The target is a Nudix hydrolase domain-containing protein.

Target sequence: MRWQVFGRRRVYGSEWVELWLDDVEIPGVGRVEHHVLRMPRACATAVVTDERGRFLLLYRHRFITGRWGWELPAGWVEAGEEPAAAIAREVEEETGWRPGRVEPLTEYFALTGISDARFHAFHVTGCTYVGEPRDAAEATRVEWLPEAEVVELLTGGQVSDGATQAALSYYLGPHRLAGG

Starting minibinder: FRFARRHGLPEDFSEYSHEELWEILEEAKNEYGPAELGQGLISEEDEDDYDDLASALRRAAARNADR

Co-folded model of the target and the binder:
Amino acid sequence: MRWQVFGRRRVYGSEWVELWLDDVEIPGVGRVEHHVLRMPRACATAVVTDERGRFLLLYRHRFITGRWGWELPAGWVEAGEEPAAAIAREVEEETGWRPGRVEPLTEYFALTGISDARFHAFHVTGCTYVGEPRDAAEATRVEWLPEAEVVELLTGGQVSDGATQAALSYYLGPHRLAGG
Amino acid sequence: FRFARRHGLPEDFSEYSHEELWEILEEAKNEYGPAELGQGLISEEDEDDYDDLASALRRAAARNADR
Repeated sequence: MRWQVFGRRRVYGSEWVELWLDDVEIPGVGRVEHHVLRMPRACATAVVTDERGRFLLLYRHRFITGRWGWELPAGWVEAGEEPAAAIAREVEEETGWRPGRVEPLTEYFALTGISDARFHAFHVTGCTYVGEPRDAAEATRVEWLPEAEVVELLTGGQVSDGATQAALSYYLGPHRLAGG
Repeated sequence: FRFARRHGLPEDFSEYSHEELWEILEEAKNEYGPAELGQGLISEEDEDDYDDLASALRRAAARNADR
């Protein structure tokens, strides 16, 4: 059954994130104030492959979770920017590799119970190296990994970033099975 | 690891720290990594041997991440 929203109030907002309280009627439960995180910008991620089927990944520390992990290149889609253009820019900035082709892979909302955060995943090929990454943190490592190693990282718990898991799992499974 | 023997790189990682293992990998990548402007890779066999070493270095670094 559809939940009905009677009102909304913004508790906090910035150009990066908004926290709202929505006045919601939940069938069988009653009236509640539901927390909502509204994300003003979508995010783009890239499954980047080379001619040998290796994957371009970043190894980095995330201060929010306190974890080291392997991640795909990713970034915010800026105002007025197309998601495909955003990811091409982000791949080059984070890795030093300039994309040749950028093709849509999948789209999804990451946390529908609390947020409208939207993700655009792309398959990126034909990359050429253009120099050291401009946006790399000192601790970030950029690596081309064989597919078997990527699978090991996924099954071994070394990919804690949800957007990375989603795009890699989609590419390696459904996308491949559908002839892509 | 044939690539390591061929190029005088370490084959035993047990005494290296997490950071040292990454440094060894960076040196190997600078010499023999993916072709940048067409100069990095020697042969398909060398590419496979490099990948084996690089994967082993990354696994060793992961084991030593808490050291």

Every structure and outcome described here was computed, and none was measured.

The first mutant combined the binder changes H18Y, E26A, E47V and A62V, and ranked far lower than the starting design. No reliable bound pose emerged. E47V removed a salt bridge to the target's R52, while E26A removed a like charge near its E143. H18 and A62 had only grazed the target's Y59 and Q158, respectively. No single change could be blamed.

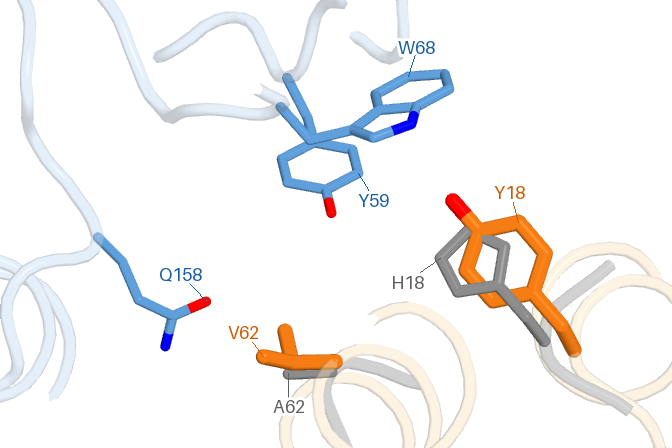
H18Y and A62V overlaid on the earlier pose near target Y59, W68 and Q158, with old side chains gray, new ones orange and target residues blue. Throughout, dashed lines are the polar contacts of just the one model drawn; the text counts only contacts that most of the models share.

E19P, in the binder's second helix, was predicted to be highly damaging. E19 had formed a salt bridge with the target's R141. Proline lacks both the charge and the backbone NH that a helix uses for hydrogen bonding, and either loss might explain why the placement became uncertain.

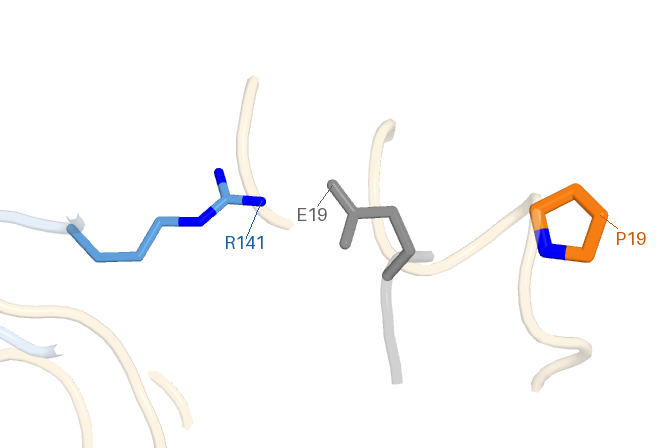
E19P overlaid on the earlier pose beside target R141.

R58M, in the fourth helix, ranked far lower and yielded no dependable complex. R58 had rested against the target's W70, L145 and E149 while forming salt bridges with E143 and E149. Methionine can mimic arginine's nonpolar stem but not its charged tip, suggesting that this acidic site needed the charge.

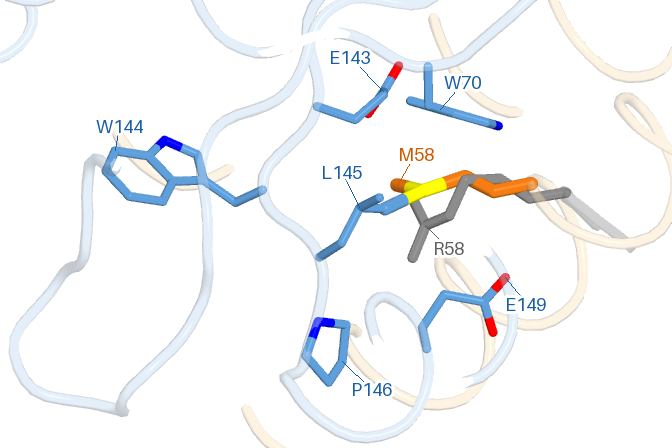
R58M with target W70, E143, W144, L145, P146 and E149.

The loop change E15D was predicted to be advantageous. Neither side chain made lasting contact with the target, so the interface did not explain the gain. This mutant became the parent, the best design so far and the base for further changes.

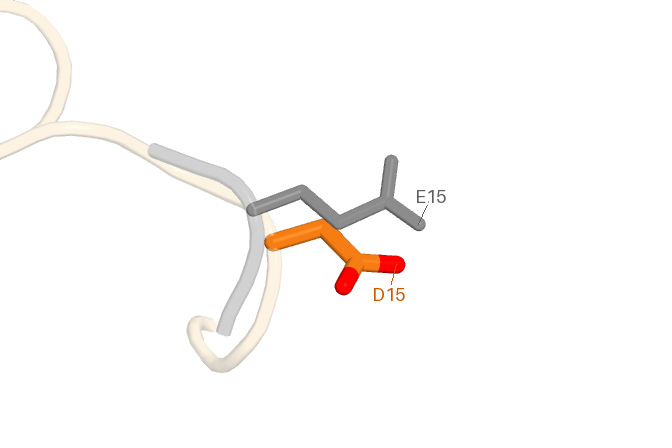
E15D, with no target residue near enough to show.

H18F, in the second helix, ranked lower than the parent and was set aside. Unlike histidine, phenylalanine packed against the target's aromatic Y59 and W68, but the binder's A35 lost its contact with the target's Y129. A local gain may have been offset elsewhere.

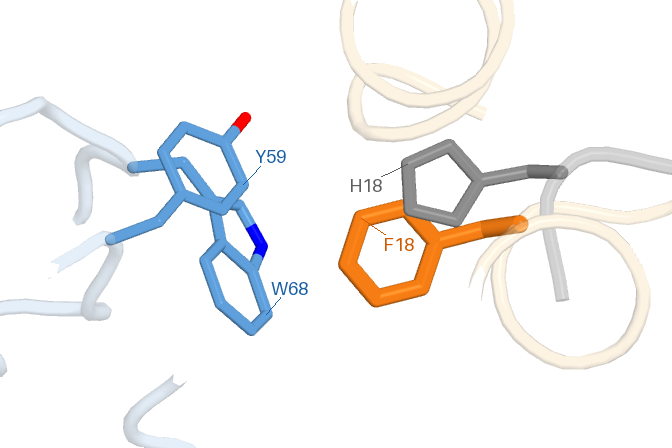
H18F beside target Y59 and W68.

Together, K29Q, A35P, D48S and D51E were predicted to be severely damaging, with no trustworthy pose. In the parent, K29 had hydrogen-bonded to the backbone of the target's V142 and paired with its E143, while A35 lay against its Y129. D48 had formed a salt bridge with the target's R52, and D51 with R52 and R54. Lost charge pairs or a proline in the third helix were plausible causes, but could not be separated.

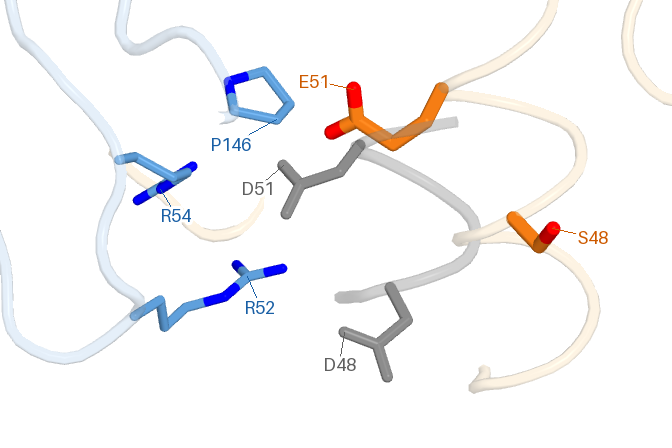
D51E and D48S near target R52, R54 and P146.

A65I, in the binder's terminal loop, was predicted to be tolerated, leaving the rank about level. The larger side chain only brushed the target's Y59, apparently too lightly to matter. The parent was retained.

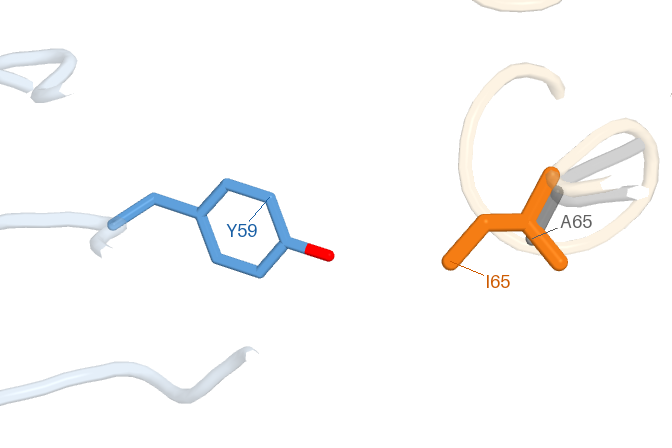
A65I near target Y59.

With L25I, the design ranked far lower and could not be placed with confidence. L25 had scarcely reached the target's E143, so its contacts offered little explanation. Isoleucine branches closer to the backbone and may have disturbed the second helix or its packing within the binder.

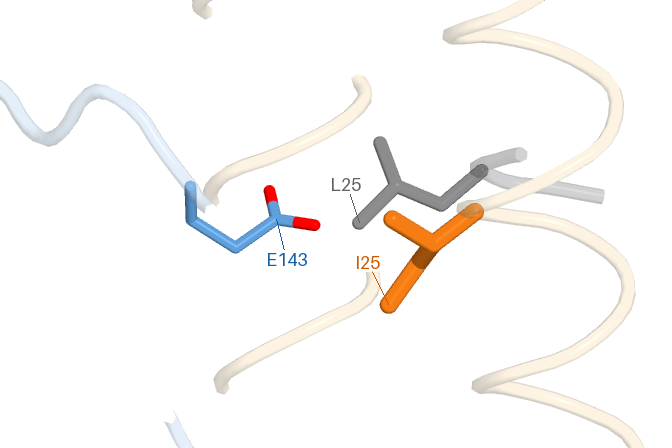
L25I near target E143.

K29Y was predicted to be strongly damaging, and the binding pose became unclear. Lysine's flexible, charged side chain had suited the target's V142 backbone and acidic E143. A rigid, neutral tyrosine could not form the salt bridge and probably fitted the hydrogen bond poorly.

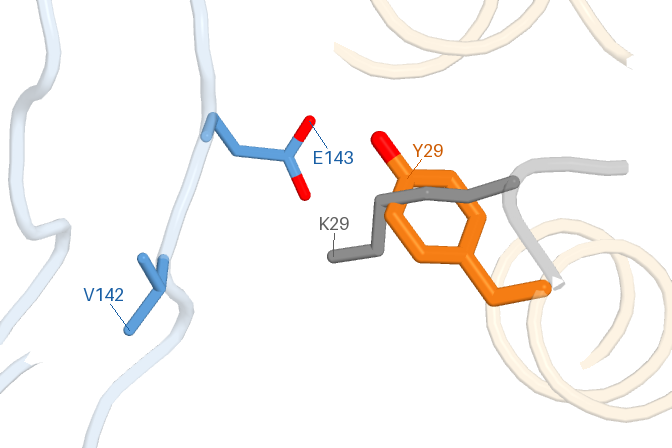
K29Y overlaid on the earlier pose beside target V142 and E143.

E44Q, in the fourth helix, ranked lower than the parent. Both residues only skimmed the target's R52, although the binder's D51 lost its packing against the target's P146. Removing a negative charge near an arginine may have weakened a longer-range attraction.

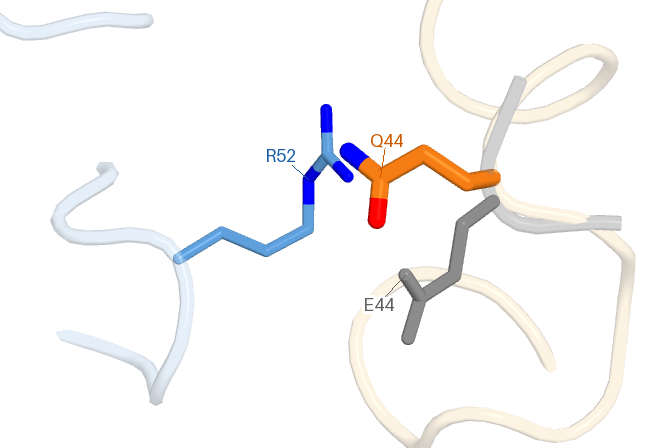
E44Q near target R52.

One helical turn along, E47Y was predicted to be advantageous and became the new parent. Glutamate had formed salt bridges with the target's R52 and R54, whereas tyrosine packed against both. Aromatic rings lie well against arginine, and the binder's E44 now paired with R52, perhaps making up for the lost charge. D51 again lost its packing against P146, so that loss alone was unlikely to explain the E44Q result.

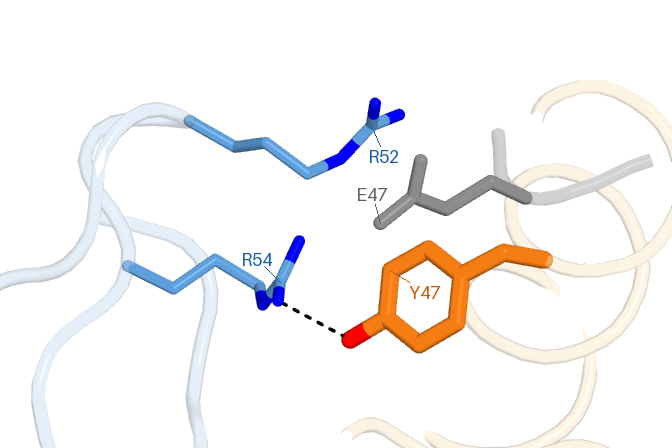
E47Y with target R52 and R54.

D51E on its own was predicted to be tolerated. Aspartate had made only marginal contact with the target's R54 and P146. The longer glutamate formed a salt bridge with R54 and packed against P146, and the binder's W22 gained contact with the target's Y59. These additions left the rank essentially unchanged, and the parent stayed.

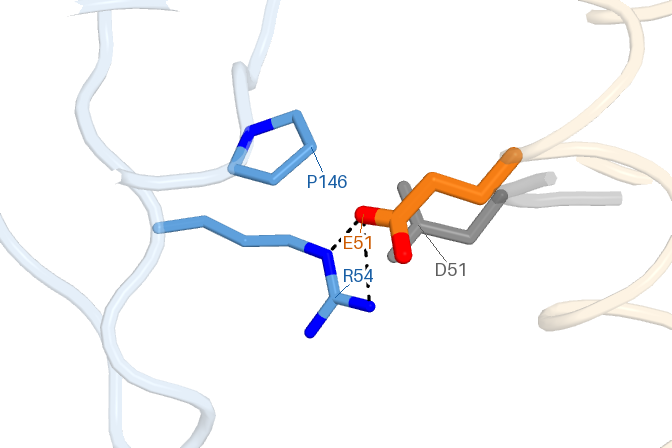
D51E with target R54 and P146.

A mutant carrying W22L, A35T, L37F and R58L ranked far lower and had no convincing pose. W22 had lain against the target's W70, R141 and E143, A35 against its W97 and Y129, and L37 only lightly against its R52. Shrinking the tryptophan probably cost packing, and R58L removed the same charge as R58M, but the individual effects remained unknown.

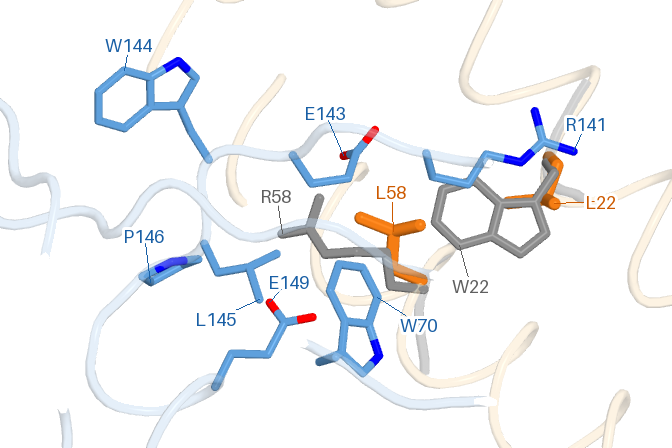
R58L and W22L overlaid on the earlier pose with target W70, R141, E143, W144, L145, P146 and E149.

The combination of H18F, D51E, A62H and A65I ranked higher, and all four changes were carried forward. F18 packed against the target's Y59 and W68, I65 against W68, and E51 against P146. H62 touched and hydrogen-bonded to the target's Q158, where alanine had made no stable contact. The binder's W22 and E26 also gained packing against the target's Y59 and R141, respectively.

Singly, on earlier parents, H18F had ranked lower and D51E and A65I about level. A62H was never tested alone, so the gain could have come from it or from the changes acting together.

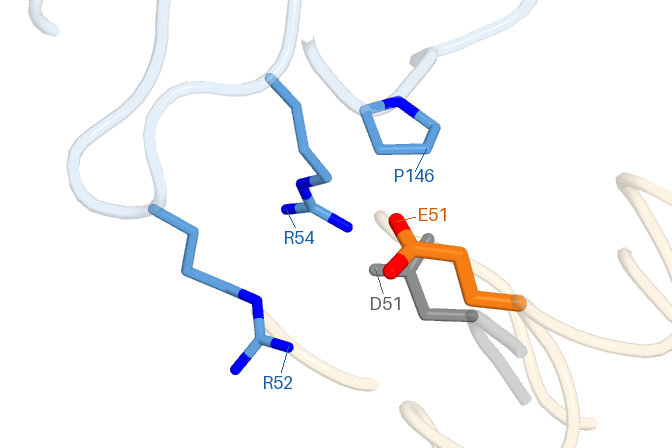
D51E in the combined mutant, with target R52, R54 and P146.

A4L, in the first helix, was predicted to be tolerated, with no real shift in rank. Neither residue engaged the target, and the change was not kept.

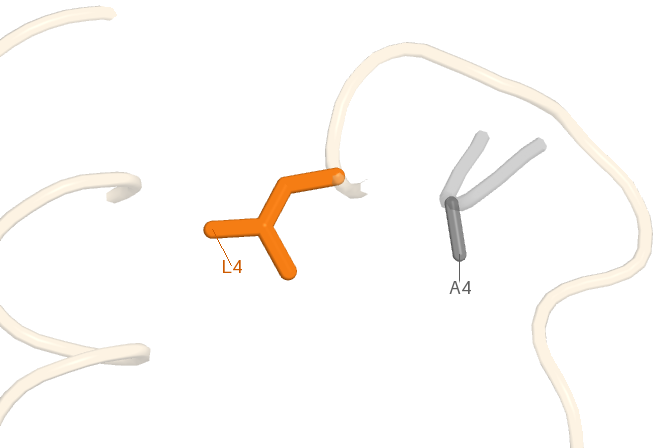
A4L, with no target residue within drawing range.

The best design overall carried E15D, H18F, E47Y, D51E, A62H and A65I. It ranked far higher than the starting design and had a confidently predicted interface.

Final sequence: FRFARRHGLPEDFSDYSFEELWEILEEAKNEYGPAELGQGLISEEDYDDYEDLASALRRAAHRNIDR

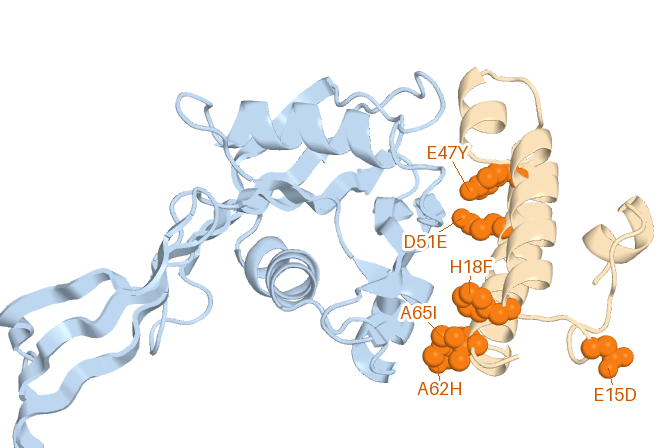
The final complex, with the target pale blue, the binder pale orange and side chains that differ from the start as orange spheres.

For this target, the predictions favored long, positive side chains at binder positions 29 and 58, facing the target's E143 and, for R58, also E149. The binder's S55 and R59 extended this polar surface to E149 and E152. Around the target's R52 and R54, the preferred arrangement was acidic residues at binder positions 44 and 48 with tyrosine at 47, which in the final model packed against and hydrogen-bonded to R54. Position 51 accepted either acid.

Nonpolar packing came from the binder's W22 against the target's Y59 and W70, and from P34 and A35 against the patch formed by W97, Y129 and W144. The binder's F18 and I65 at the target's W68, and H62 at its Q158, were favored only as part of a combination. D15 was preferred without an evident contact.

The predictions argued against neutral replacements for the binder's K29, R58 or E44, proline at 19 and isoleucine at 25. They also cautioned against judging a change by its new contacts alone, since added packing did not always raise the rank.